User: What surface does the binder cover, and on which protein?

Model: It covers a helix and neighboring loops and strands of 2-amino-4-hydroxy-6-hydroxymethyldihydropteridine pyrophosphokinase, a folate-pathway enzyme from Caldithrix abyssi. The patch mixes hydrophobic and positively charged side chains. The structures and binding effects here are all computed and await experimental testing.

User: The target sequence is: MQYWIGLGSNLGDRLENLKLARQALNRFGTIQCSSPVYQTAAWGKKDQPPFLNAVVLLESGLNPFRLLRKLKQTEVRLGRTKSERWGPRKIDLDILEWEGTPVQTSILKIPHPLLKQRVFVLQPMAWIDQQFTFRSGEKIATLLQQLEGHDDCQLLIEKW

The starting binder, our initial incumbent, has 93 residues: HRLPVAIYYLGKAIDEIEGSELGDMSYVEELLEEMKKELKKATNLSDKKVNALVDEMFLTSLLEFDKIENLSFDERLEAYRKIAEKLYEKKKQ

Predicted starting complex, target first:
Amino acid sequence: MQYWIGLGSNLGDRLENLKLARQALNRFGTIQCSSPVYQTAAWGKKDQPPFLNAVVLLESGLNPFRLLRKLKQTEVRLGRTKSERWGPRKIDLDILEWEGTPVQTSILKIPHPLLKQRVFVLQPMAWIDQQFTFRSGEKIATLLQQLEGHDDCQLLIEKW
Amino acid sequence: HRLPVAIYYLGKAIDEIEGSELGDMSYVEELLEEMKKELKKATNLSDKKVNALVDEMFLTSLLEFDKIENLSFDERLEAYRKIAEKLYEKKKQ
Repeated sequence: MQYWIGLGSNLGDRLENLKLARQALNRFGTIQCSSPVYQTAAWGKKDQPPFLNAVVLLESGLNPFRLLRKLKQTEVRLGRTKSERWGPRKIDLDILEWEGTPVQTSILKIPHPLLKQRVFVLQPMAWIDQQFTFRSGEKIATLLQQLEGHDDCQLLIEKW
Repeated sequence: HRLPVAIYYLGKAIDEIEGSELGDMSYVEELLEEMKKELKKATNLSDKKVNALVDEMFLTSLLEFDKIENLSFDERLEAYRKIAEKLYEKKKQ
């Protein structure tokens, strides 16, 4: 099954965190494509460093909950400081979309409920597939033209 | 205490996840709704706290499954019950 995986980091060596997380994804399936790394301003939380974000297209045989477990375990493993249960994480890994039927549980919703509102996810996704079409029939390119904050999300590193 | 009934539904949901091929996860969703109903009956927690408790119990049990996967179903239920008691005590605060 094809999965769209979002990666984000705003703590520590942010690029290294993304590289390590992507390397972990190779253990859960086959990476079909990786977007560039984008930098996004820390909107609403001005005392935090900017996010680095990327999207990976992953082919996996895992069901969504088994993949969620692997992603959560990876977030814990890469977050070396364990002194705060609720502190900032070095890496955020999200299931954005998948080829299967929608999932609607409180701990896992696919498509991701904020997907259409997040430029820092939509821009990397559109780089991978400019013709991406949401389940609603909306095209990603059209949605991106309508969203504010497009200028706050910039391509930083094309190959990583 | 009606926690054991909720724990039974949790155990069935995790077994469905670990035994299911790719496809429709609707049965997992049904089992989690039954778990939520039983927790509402078994506790004096608000609906918001019950929903949070279900999420924490399910996610914690799912993440720790590899430690208990070789146990029998009844032995895994005991592990889930211990997780649930710890999380429930936190929610009572």

What does the binder edit Leu22→Glu/Phe58→Ile/Leu59→Glu do?

Model: Leu22 rests on target Met1, Phe58 lies against target Phe65 and Ile107, and Leu59 grazes Ile107. The variant underperforms in silico. Glu59 gains a salt bridge to target Lys72, but Glu22 leaves Met1 and Ile58 misses Phe65. The lost packing may outweigh the new charge pair.

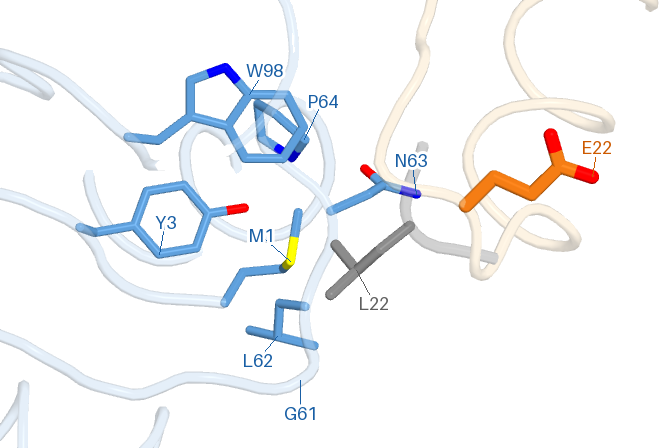
Leu22→Glu near target Met1 and Asn63, with the old side chain gray, the new one orange and target residues blue. Dashes in these pictures mark polar contacts in a single prediction; the text counts only contacts that most of the models share.

User: And Glu29→Thr/Phe65→Met?

Model: Glu29 hydrogen-bonds to the backbone of target Gln104 and leans on Gln104 and Thr105; the binder's own Phe65 brushes target Arg69. Predicted affinity falls. Met65 remains peripheral, Thr29 loses the hydrogen bond, and binder Leu32 leaves Thr105. Either edit could be responsible.

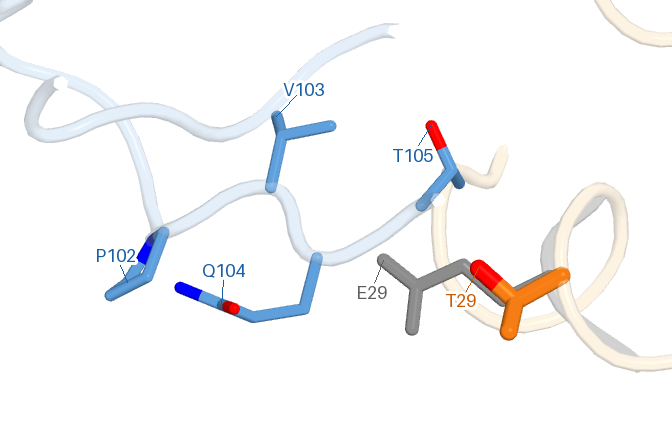
Glu29→Thr beside target Gln104 and Thr105.

User: What about Ile17→Leu/Leu62→Val?

Model: Both original residues contact target Phe65, and Ile17's backbone hydrogen-bonds to target Asn63 and Arg66. The pair is strongly disfavored by the calculation. No reliable bound arrangement emerges, so contacts cannot explain it, though side-chain shape may matter around Phe65.

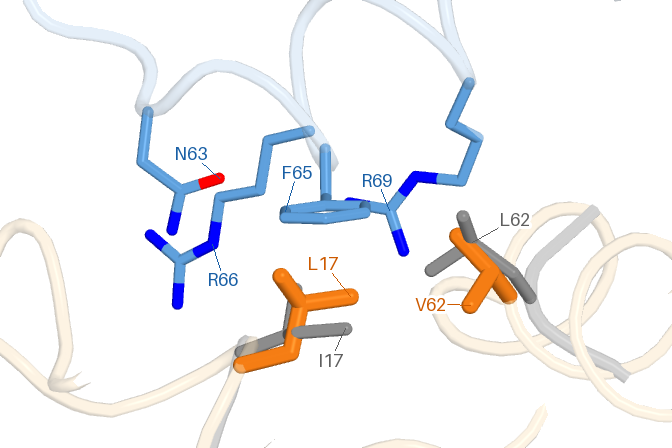
Ile17→Leu/Leu62→Val near target Asn63, Phe65, Arg66 and Arg69.

User: How does Gly19→Glu/Leu62→Gln fare?

Model: Gly19 skims target Arg66, while binder Leu62 sits against target Phe65. The modelled interface deteriorates sharply. Glu19 finds no lasting partner, and Gln62 trades the Phe65 packing for a bond to that residue's backbone and contact with target Arg69. Binder Ile17 and Glu18 lose their backbone bonds to Arg66. A polar amide probably covers the aromatic ring poorly.

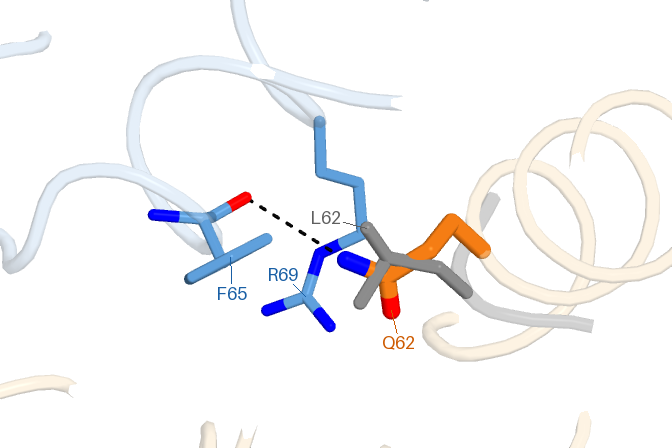
Leu62→Gln beside target Phe65 and Arg69.

User: What happens with Leu59→Met/Asp66→Glu?

Model: Leu59 just reaches target Ile107, and Asp66 just reaches target Gln73. Predicted affinity rises, and this becomes the incumbent. Met59 nestles against target Leu68 and Lys72. Glu66 forms salt bridges with target Arg69 and Lys70 and a hydrogen bond to Gln73. Both longer side chains seem to span gaps, though their shares of the gain cannot be separated.

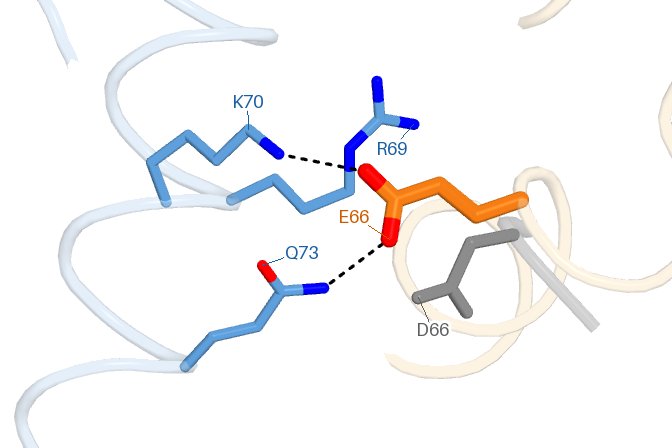
Asp66→Glu facing target Arg69, Lys70 and Gln73.

User: Suppose the step is Met25→Val/Glu29→His/Glu66→Tyr.

Model: Met25 touches target Asn63, Pro64, Phe65 and Val103; Glu29 bonds to target Gln104; Glu66 pairs with target Arg69 and Lys70. The result is far inferior by the score. Val25 loses Asn63, His29 keeps the hydrogen bond without the packing, and Tyr66 has no stable contact. Losing the salt bridges is a likely contributor.

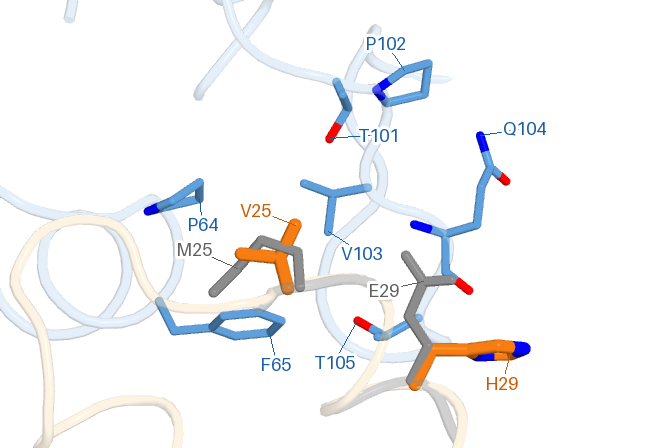
Met25→Val/Glu29→His near target Pro64, Phe65, Val103 and Gln104.

User: And Met25→Ser/Glu66→Gln?

Model: Met25 covers the hydrophobic patch around target Phe65, and Glu66 engages target Arg69, Lys70 and Gln73. Predicted affinity falls steeply. Ser25 retains only target Val103. Gln66 still meets Arg69 and Gln73 but, being neutral, forms no salt bridges. Reduced packing and missing charge could both matter.

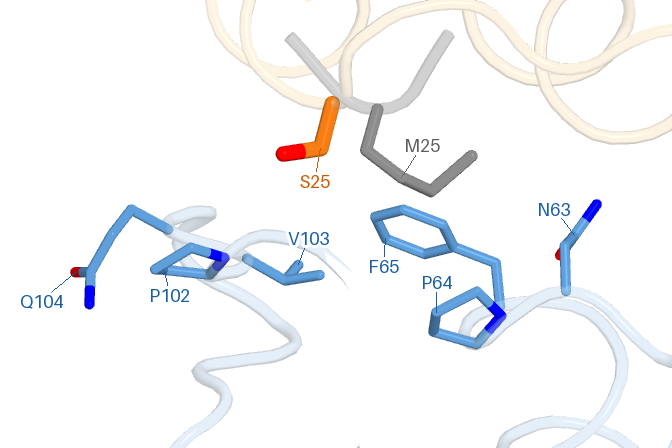
Met25→Ser near target Pro64, Phe65 and Val103.

User: What comes of Met59→Glu/Glu66→Asn?

Model: Met59 lies on target Leu68 and Lys72, and Glu66 pairs with target Arg69 and Lys70. This design underperforms badly in silico. Glu59 makes a salt bridge to Lys72 but abandons Leu68, while the short, neutral Asn66 holds nothing consistently. Moving the negative charge along the helix apparently does not compensate.

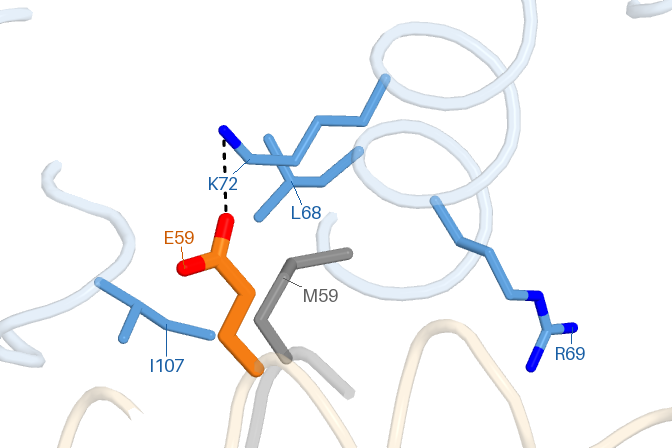
Met59→Glu beside target Leu68 and Lys72.

User: How about Ile17→Met/Glu66→Arg?

Model: Ile17 contacts target Asn63, Phe65 and Arg66, and Glu66 faces target Arg69 and Lys70. The calculation heavily disfavors the variant and yields no trustworthy pose. An arginine beside those positive charges would plausibly be repelled, although Met17 may contribute too.

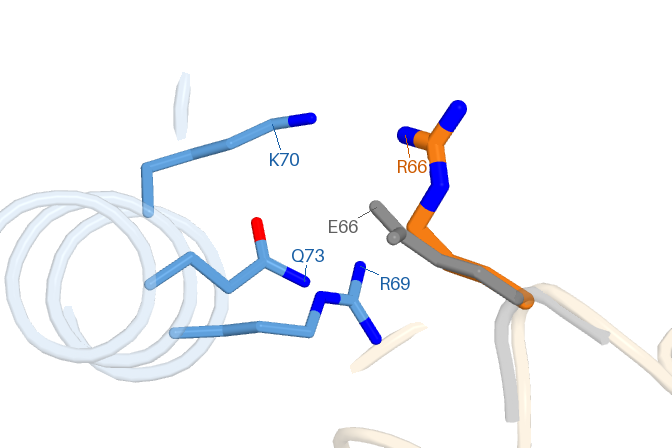
Glu66→Arg, overlaid on the earlier design's pose, near target Arg69, Lys70 and Gln73.

User: What does Glu18→Asp/Met59→Trp do?

Model: Glu18 forms salt bridges with target Arg66 and Arg69; Met59 touches target Leu68 and Lys72. The design is much inferior by the score, and its placement is uncertain. Aspartate might fall short of the arginines, or tryptophan might fit poorly, but no contacts are available to decide.

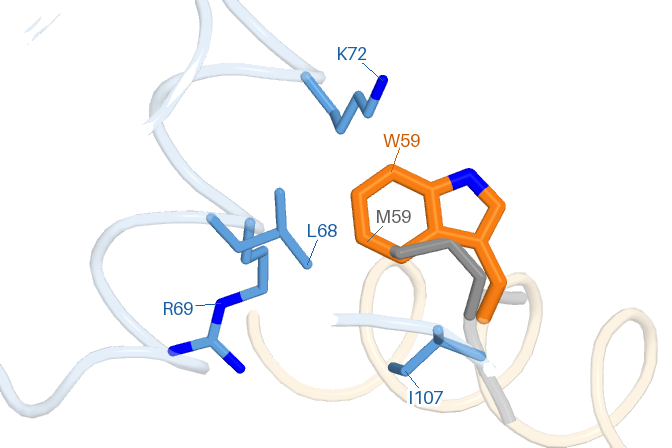
Met59→Trp near target Leu68, Arg69, Lys72 and Ile107.

User: And Gly23→Ala/Val28→Ile/Leu63→Met?

Model: Gly23 brushes target Asn63, Val28 touches target Phe65, and Leu63 rests on target Gln73. The modelled interface improves, giving a new incumbent. Ala23 and Ile28 keep the same partners, while Met63 extends across target Arg69, Lys72 and Gln73, presumably along their nonpolar stems. Binder Glu21 also settles against target Gly61 and Leu62 and bonds to the Asn63 backbone. No edit can be credited alone.

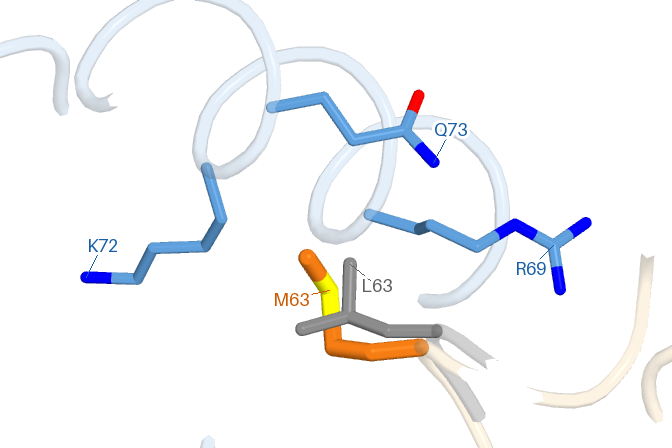
Leu63→Met against target Arg69, Lys72 and Gln73.

User: What about Glu18→Tyr/Glu21→Asp/Glu66→Asp?

Model: Glu18 pairs with target Arg66 and Arg69, Glu21 with Arg66 and the preceding loop, and Glu66 with Arg69, Lys70 and Gln73. Predicted affinity falls a long way. Tyr18 touches the arginines without salt bridges. Asp21 keeps its Arg66 bridge but loses target Leu62 and Asn63; Asp66 keeps only Arg69. Length seems to matter alongside charge.

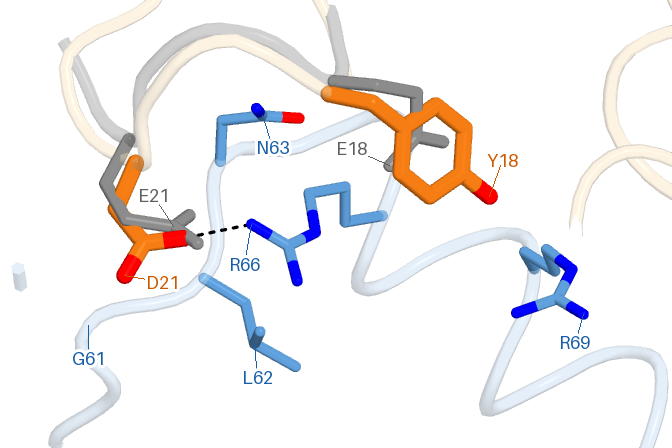
Glu21→Asp/Glu18→Tyr near target Gly61, Asn63, Arg66 and Arg69.

User: How does Glu29→Ala/Arg81→Gln compare?

Model: Glu29 bonds to the backbone of target Gln104, whereas Arg81 has no regular target partner. The variant is about level by the score, so the incumbent stays. Ala29 gives up the bond and Gln81 stays clear, suggesting that this bond contributes little here.

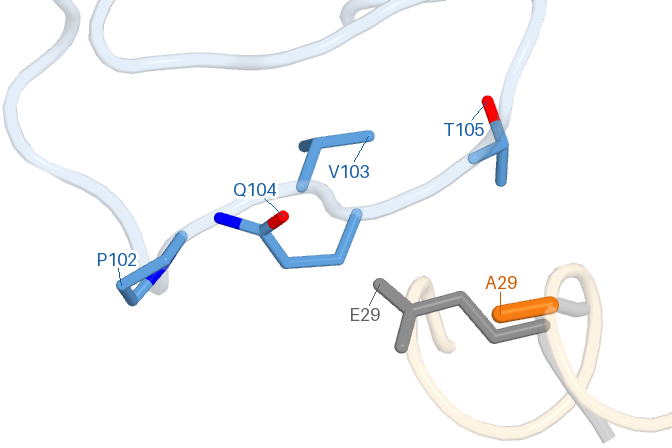
Glu29→Ala beside target Gln104 and Thr105.

User: And Glu21→Leu/Met59→Gln/Leu62→Pro?

Model: Glu21 holds target Arg66 and the adjoining loop, Met59 meets target Leu68 and Lys72, and binder Leu62 contacts target Phe65 and Arg69. The combination is strongly disfavored by the calculation. Without a dependable pose the cause is unclear, but proline tends to break helices and Leu21 cannot form a salt bridge.

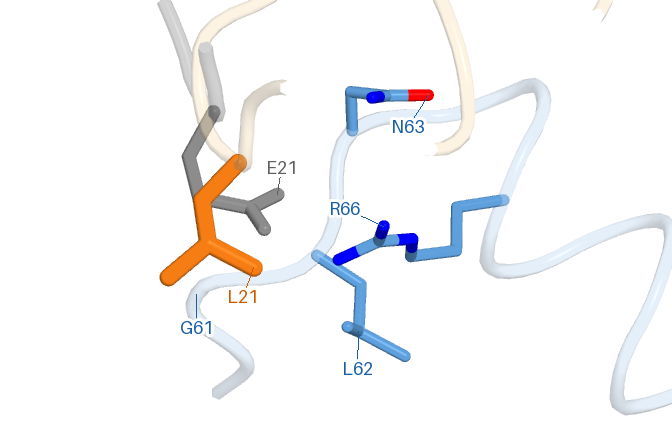
Glu21→Leu near target Gly61, Leu62, Asn63 and Arg66.

User: What happens with Glu29→Gln/Met59→Tyr?

Model: Glu29 bonds to target Gln104, and Met59 lies against target Leu68 and Lys72. Predicted affinity is essentially unchanged, and the incumbent stays. Gln29 preserves the hydrogen bond, which needs no charge. Tyr59 shifts to target Ile107 while binder Met63 picks up Leu68, perhaps an even exchange.

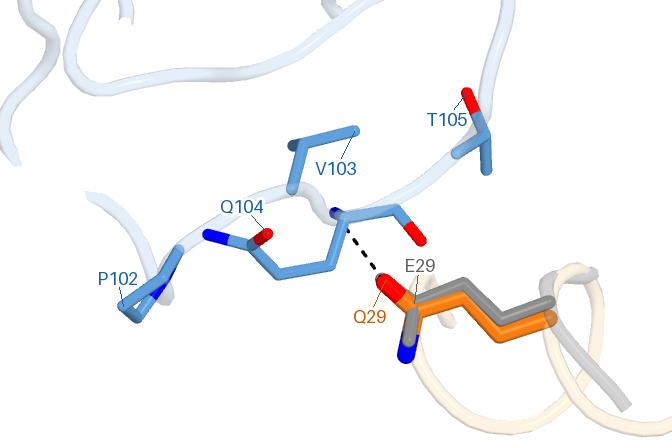
Glu29→Gln beside target Val103, Gln104 and Thr105.

User: Which design is best overall?

Model: The one carrying Gly23→Ala/Val28→Ile/Leu59→Met/Leu63→Met/Asp66→Glu. It far outperforms the start in silico, with a confidently modelled interface.

Its sequence is: HRLPVAIYYLGKAIDEIEGSELADMSYIEELLEEMKKELKKATNLSDKKVNALVDEMFMTSLMEFEKIENLSFDERLEAYRKIAEKLYEKKKQ

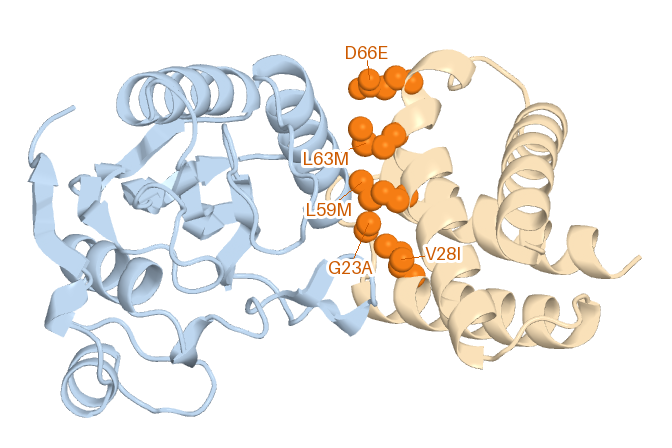
The final complex, with the target pale blue, the binder pale orange and side chains that differ from the start as orange spheres.

User: So what does this target want from a binder?

Model: The predictions favor hydrophobic cover for target Phe65, supplied by binder Ile17, Met25, Ile28, Phe58 and Leu62. They also favor long acidic side chains: binder Glu18 and Glu21 for target Arg66, and Glu18 and Glu66 for target Arg69, with Glu66 also reaching Lys70. Methionines at binder positions 59 and 63 suit the stretch from target Leu68 to Gln73, although tyrosine appears tolerable at 59. Binder position 29 looks permissive, accepting alanine or glutamine in these combinations.

The calculations argue against shortening, neutralizing or reversing the charge of the glutamates at 18, 21 and 66, shrinking the hydrophobic residues around target Phe65, or putting glutamine or proline at binder position 62. Because every step combines edits, these preferences for individual positions remain inferences.